# Mutations in a minibinder against an archaeal HAD family hydrolase

The target is a HAD family hydrolase from Candidatus Bathyarchaeota archaeon.

Target sequence: MAKSWGGCMSGENLKYIKVVIFDLDGTLVHLPIDYEKLRAEISSMLKIKKTSSILNILFKISEKNRTKIFRLLDKYELDAVQNMKEIKEGMKIYSDFRDKVRCLVTLQGELAVKEIMKKTGFSFDFVVTREFSLDRYEQIKAIIKMFDADPREVLFVGDKENDKKAAEKIKCKFLLIKNVGDGRRID

Starting binder sequence: NKSEKELENFIIRFFSEASEIARDVRERFDDDDDDDDLAKAKARAEFLHLALYFLDEFLDDGDDDEKKIFVKVIRKAMRKFVRFLNRAR

All structures and outcomes here come from computational prediction, and no binding has been measured.

## Trial 1: leucine 52 to tryptophan and aspartate 64 to glutamine

These binder mutations bring a large predicted loss, so the starting design remains the incumbent, the best so far. Leu52, on the binder's second helix, nestles among target Phe132, Ala142, Lys145 and Met146, whereas Asp64, on the third, has no lasting contact. The variant cannot be placed reliably on the target, plausibly because tryptophan overfills a site suited to leucine.

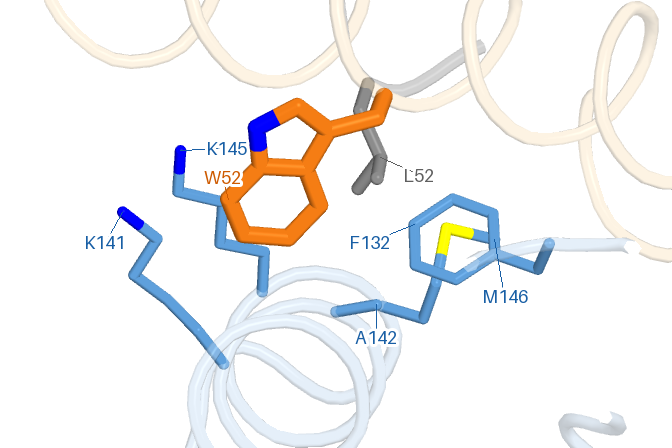
Leucine 52 to tryptophan, overlaid on the earlier pose near target Phe132, Ala142, Lys145 and Met146, with the old side chain gray, the new orange and the target's residues blue. Here and below, any dashes link polar atoms that lie close in one sampled model; the text counts only contacts that most of the models share.

## Trial 2: arginine 44 to lysine and leucine 48 to lysine

Predicted affinity falls sharply, with no dependable binding mode. On the second helix, binder Arg44 forms a salt bridge with target Glu110 and a hydrogen bond to the Val127 backbone, while Leu48 rests on target Phe126, Val128, Phe132 and Met146. Lysine may fail to reproduce arginine's hydrogen bonding at 44, and at 48 it brings positive charge to a nonpolar patch.

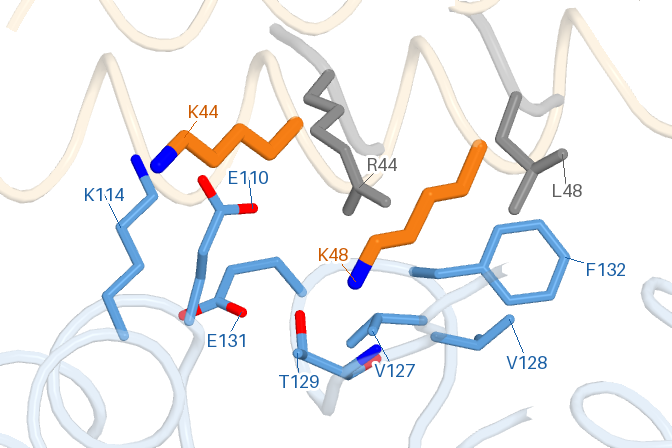
Arginine 44 to lysine and leucine 48 to lysine, overlaid on the earlier pose near target Glu110, Val127, Val128 and Phe132.

## Trial 3: alanine 45 to valine and aspartate 56 to asparagine

The variant underperforms badly in silico, and its placement is uncertain. Binder Ala45 lies against target Glu131 and Phe132, where a branched side chain may not fit. Further along the helix, asparagine removes the charge that pairs Asp56 with target Lys145. Either mutation could be responsible.

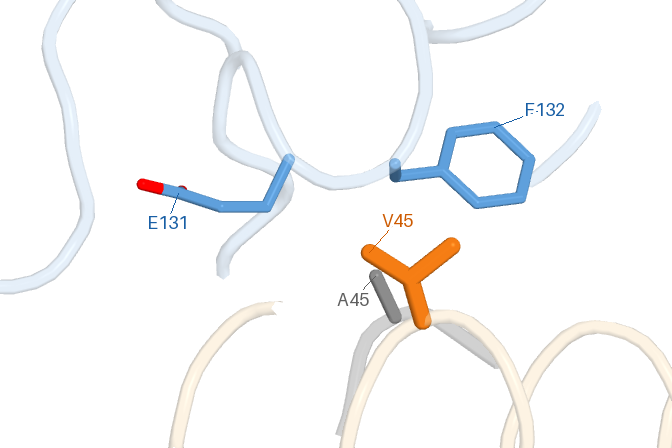
Alanine 45 to valine, overlaid on the earlier pose beside target Glu131 and Phe132.

## Trial 4: phenylalanine 29 to isoleucine and leucine 48 to arginine

The result is a clear predicted loss. Position 29, on the binder's first helix, makes no persistent target contact with either residue. Arg48 keeps target Phe126 and Phe132 but gives up Val128 and Met146. Binder Arg44 and Arg75 also lose their hydrogen bonds to the target backbone, despite a new salt bridge from binder Asp35 to target Arg71. A cation at 48 may unsettle its neighbours.

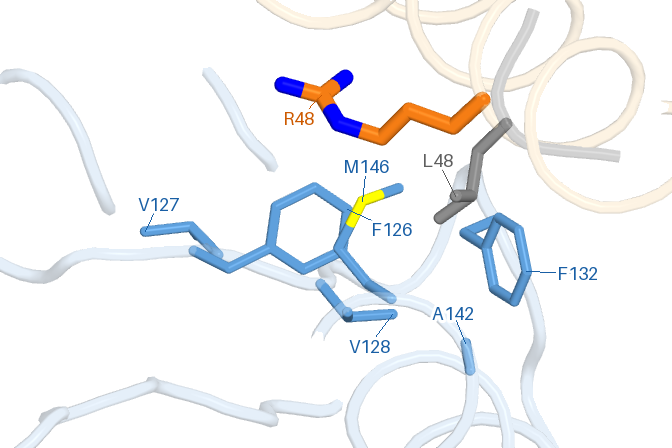
Leucine 48 to arginine, with target Phe126, Val128, Phe132 and Met146.

## Trial 5: arginine 44 to phenylalanine and methionine 78 to glutamine

A large predicted loss follows, without a credible bound structure. Phenylalanine cannot supply the polar bonds of binder Arg44 to target Glu110 and Val127. Glutamine puts an amide where Met78, on the third helix, leans on target Phe126. Both seem chemically mismatched, though their effects cannot be separated.

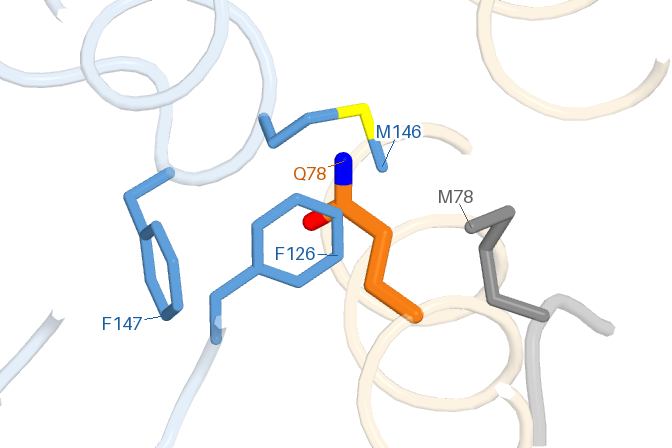
Methionine 78 to glutamine, overlaid on the earlier pose near target Phe126, Met146 and Phe147.

## Trial 6: alanine 41 to glutamate and lysine 42 to methionine

Predicted affinity falls steeply, and no trustworthy complex emerges. Binder Ala41 sits against target Glu110 and Glu131, so glutamate probably adds both crowding and repulsion. Methionine cannot replace the salt bridge from binder Lys42 to target Glu63, or its hydrogen bond to Thr67.

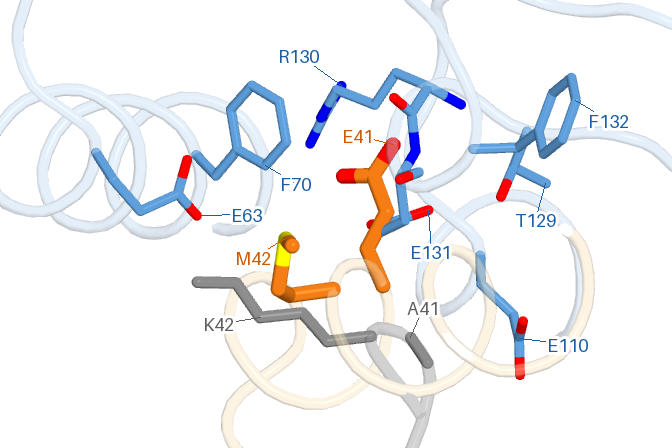
Alanine 41 to glutamate and lysine 42 to methionine, overlaid on the earlier pose near target Glu63, Glu110 and Glu131.

## Trial 7: phenylalanine 29 to valine and aspartate 56 to lysine

This pair underperforms by a wide margin in silico, leaving the binding mode unresolved. Reversing the charge of binder Asp56 would turn its attraction to target Lys145 into repulsion. Binder Phe29 has no stable target contact, but shrinking it could disturb the binder's own fold.

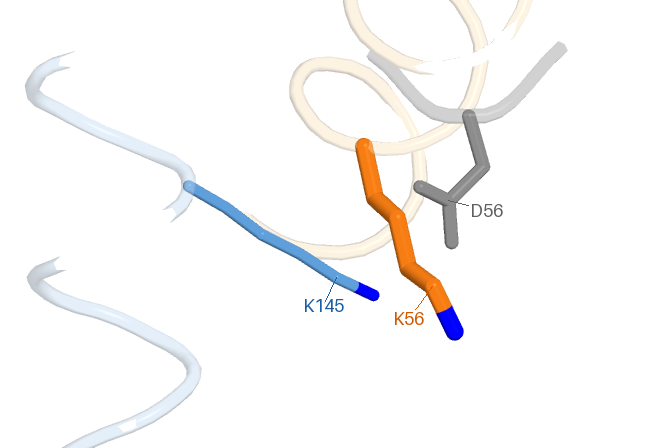
Aspartate 56 to lysine, overlaid on the earlier pose beside target Lys145.

## Trial 8: aspartate 34 to glutamate and arginine 75 to leucine

Predicted affinity is essentially unchanged, and the incumbent stays. Binder position 34, in a loop, remains without steady contact. On the third helix, Arg75 hydrogen bonds to the backbone of target Met146 and touches Phe147, whereas leucine lies against Phe126 and Met146. Nonpolar packing apparently can stand in for that hydrogen bond.

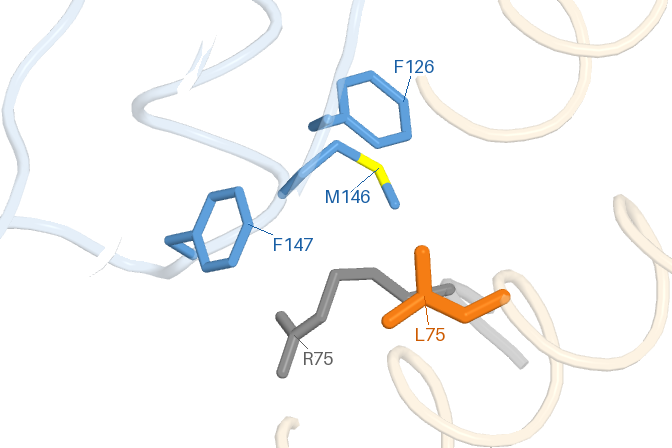
Arginine 75 to leucine, with target Phe126, Met146 and Phe147.

## Trial 9: leucine 38 to threonine and arginine 75 to lysine

The variant clearly underperforms in silico. Binder Leu38, early in the second helix, rests on target Arg71, but the shorter threonine only grazes Leu111. Lys75 keeps the backbone hydrogen bond and packs against target Met146 instead of Phe147. Binder Lys42 loses its salt bridge and Arg44 its backbone hydrogen bond, suggesting that this end of the helix loosens.

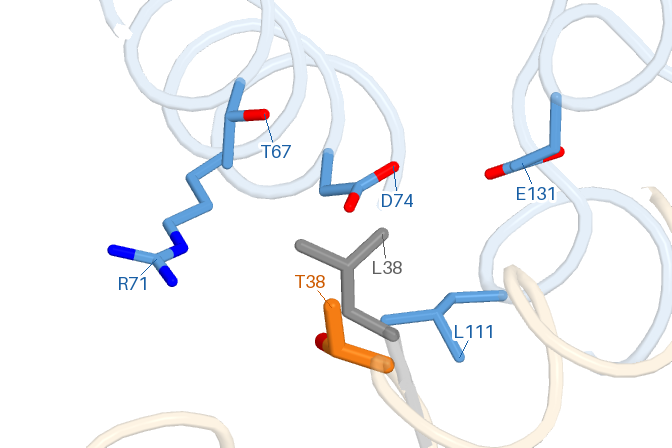
Leucine 38 to threonine, with target Arg71, Leu111 and Glu131.

## Trial 10: leucine 48 to glutamate and leucine 55 to isoleucine

Predicted affinity rises clearly, and the variant becomes the incumbent. Binder Ile55 settles against target Lys145 and Met146, where leucine only brushed Lys145. Binder Leu38 also gains target Glu131, and Arg75 gains Met146.

Glu48 keeps only target Phe126 and Phe132, as arginine did, so these contacts do not explain the opposite outcomes. Negative charge may suit a position near binder Arg44, or the improved packing at 55 may carry the gain.

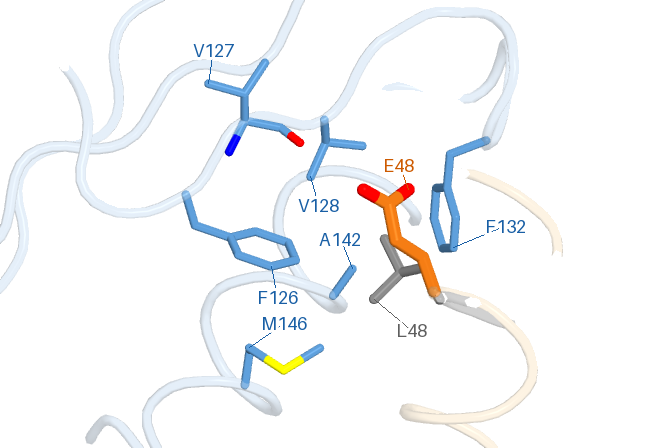
Leucine 48 to glutamate, with target Phe126, Val128, Phe132 and Met146.

## Trial 11: alanine 41 to lysine and asparagine 86 to tyrosine

Against the new incumbent there is a large predicted loss, with no reliable placement. Lysine would complement target Glu110 and Glu131, yet neither charge has succeeded at binder position 41, which suggests a limit on size. Tyrosine also replaces Asn86, late in the third helix, whose amide hydrogen bonds to target Lys114 in the incumbent.

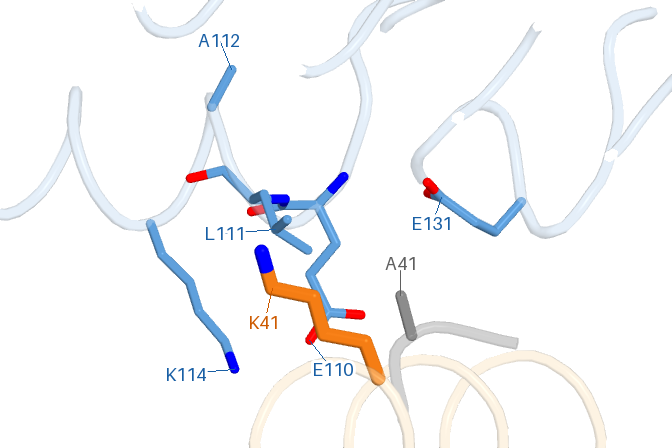
Alanine 41 to lysine, overlaid on the earlier pose near target Glu110, Leu111 and Glu131.

## Trial 12: leucine 59 to aspartate and asparagine 86 to glutamate

This variant clearly outperforms the incumbent in silico and replaces it. Binder position 59, on the second helix, has no steady contact before or after, and Glu86 trades the hydrogen bond to target Lys114 for a glancing touch. The new interactions lie elsewhere, as binder Lys67 and Lys68 form salt bridges with target Asp148. The benefit may therefore be indirect, and neither mutation can be credited alone.

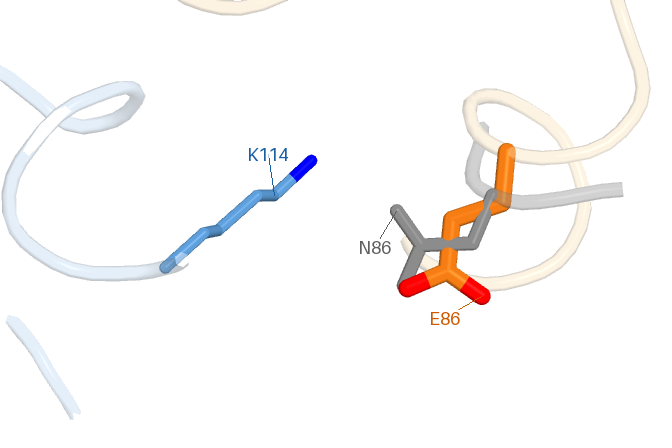
Asparagine 86 to glutamate, with target Lys114.

## Trial 13: aspartate 37 to serine and arginine 75 to asparagine

Predicted affinity falls far below the incumbent's. Binder Ser37 touches target Leu111 as aspartate did. Asn75 retains the hydrogen bond to the backbone of target Met146 but no longer packs against Met146 or Phe147. Binder Asp36, Lys68 and Met78 also lose their respective links to target Arg71, Asp148 and Phe126. Given that leucine is tolerated at 75, packing there may matter more than hydrogen bonding.

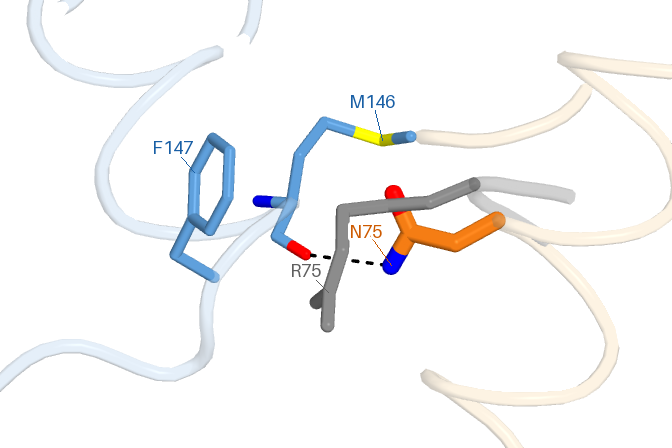
Arginine 75 to asparagine, with target Met146 and Phe147.

## Trial 14: arginine 44 to histidine and valine 71 to arginine

The two designs are about level in silico, so the incumbent is kept. Binder His44 hydrogen bonds to target Glu110 in place of arginine's bond to the Val127 backbone. Binder Val71 touches only target Met146, whereas arginine also reaches Phe147 and Asp148 and bonds to the backbones of Lys145 and Met146. However, binder Lys67 and Lys68 lose target Asp148, and binder Asp59 comes close to that like charge. The gains and losses appear to cancel.

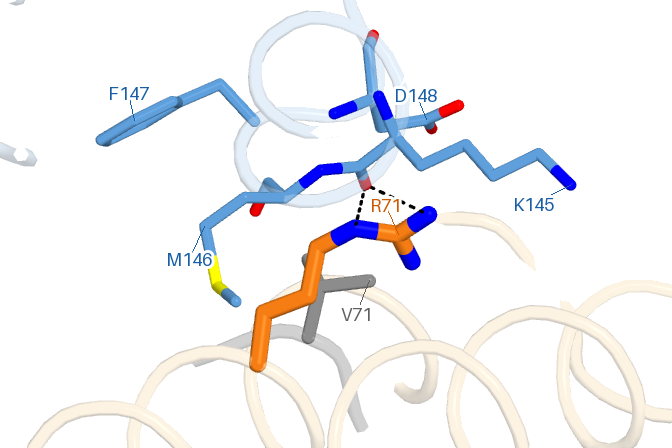
Valine 71 to arginine, with target Lys145, Met146, Phe147 and Asp148.

## Trial 15: histidine 49 to tyrosine and isoleucine 55 to tryptophan

The predicted loss is large, and the bound arrangement becomes uncertain. Binder His49 both rests on target Phe132 and hydrogen bonds to its backbone, a geometry the longer tyrosine is unlikely to match. Tryptophan may also be too bulky for the place of binder Ile55 against target Lys145 and Met146.

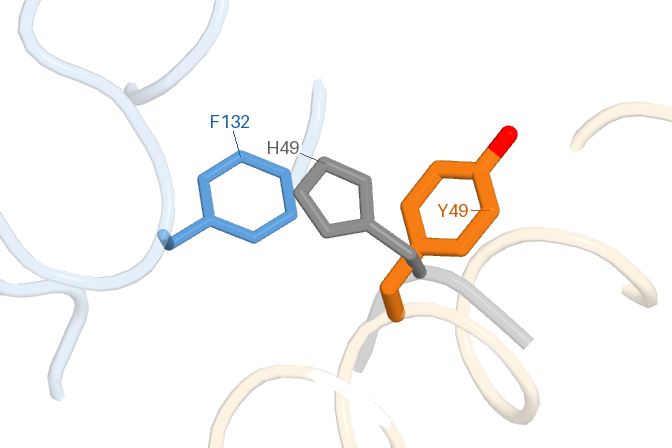
Histidine 49 to tyrosine, overlaid on the earlier pose beside target Phe132.

## Trial 16: leucine 52 to methionine and isoleucine 74 to alanine

The variant underperforms heavily in silico. Binder Met52 touches the same target residues as leucine, and Ala74 gives up only a faint contact with target Met146. Binder Ile55 loses target Lys145 and Leu38 loses Glu131, but these shifts hardly explain so large a drop. Alanine may leave a cavity between the binder's helices, or flexible methionine may fit less snugly.

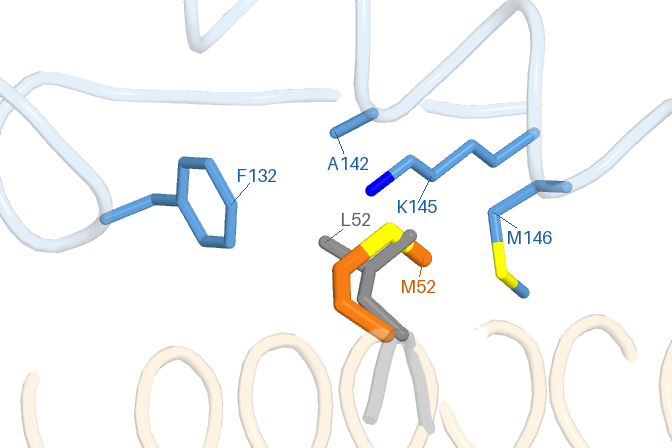
Leucine 52 to methionine, with target Phe132, Ala142, Lys145 and Met146.

## Trial 17: alanine 45 to glycine and leucine 52 to lysine

Predicted affinity falls drastically, with no convincing complex. Glycine removes the binder methyl group that meets target Glu131 and Phe132, and tends to destabilize helices. Lysine at 52 would put a charge in a largely nonpolar site, next to the like charge of target Lys145.

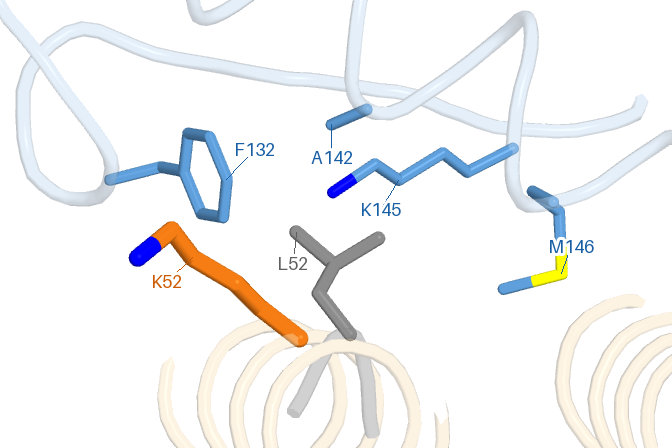
Leucine 52 to lysine, overlaid on the earlier pose near target Phe132, Ala142, Lys145 and Met146.

## The final design and what the target favors

The best design comes from trial 12 and carries leucine 48 to glutamate, leucine 55 to isoleucine, leucine 59 to aspartate and asparagine 86 to glutamate. It far outperforms the starting design in silico, and its interface is predicted with confidence.

Final binder sequence: NKSEKELENFIIRFFSEASEIARDVRERFDDDDDDDDLAKAKARAEFEHLALYFIDEFDDDGDDDEKKIFVKVIRKAMRKFVRFLERAR

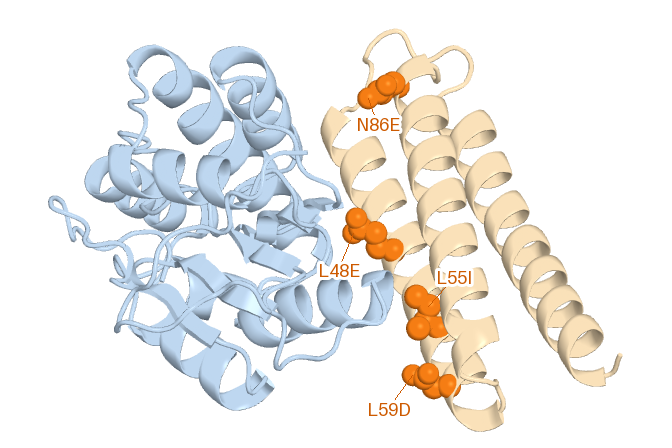
The whole final complex, with the target pale blue, the binder pale orange and side chains that differ from the start as orange spheres.

Because every trial pairs mutations, preferences at single positions remain inferences. The predictions favor a second helix with small alanines at 41 and 45 against target Glu110, Glu131 and Phe132, histidine at 49 on Phe132, and medium aliphatic residues at 38, 52 and 55. Position 44 appears to need a suitably shaped hydrogen bond donor, arginine or perhaps histidine, and 48 accepts glutamate. On the third helix, Val71, Met78 and a residue able to pack at 75 cover the patch formed by target Phe126, Met146 and Phe147.

Around this core, the predictions favor complementary charges: binder Asp36 with target Arg71, Lys42 with Glu63, Asp56 with Lys145, and Lys67 and Lys68 with Asp148. Acidic residues at binder positions 59 and 86 help as a pair. The changes to avoid are added bulk at 41 or 45, tryptophan at 52 or 55, positive charge at 48 or 52, removal of the acid at 56, and short side chains at 38, 74 or 75.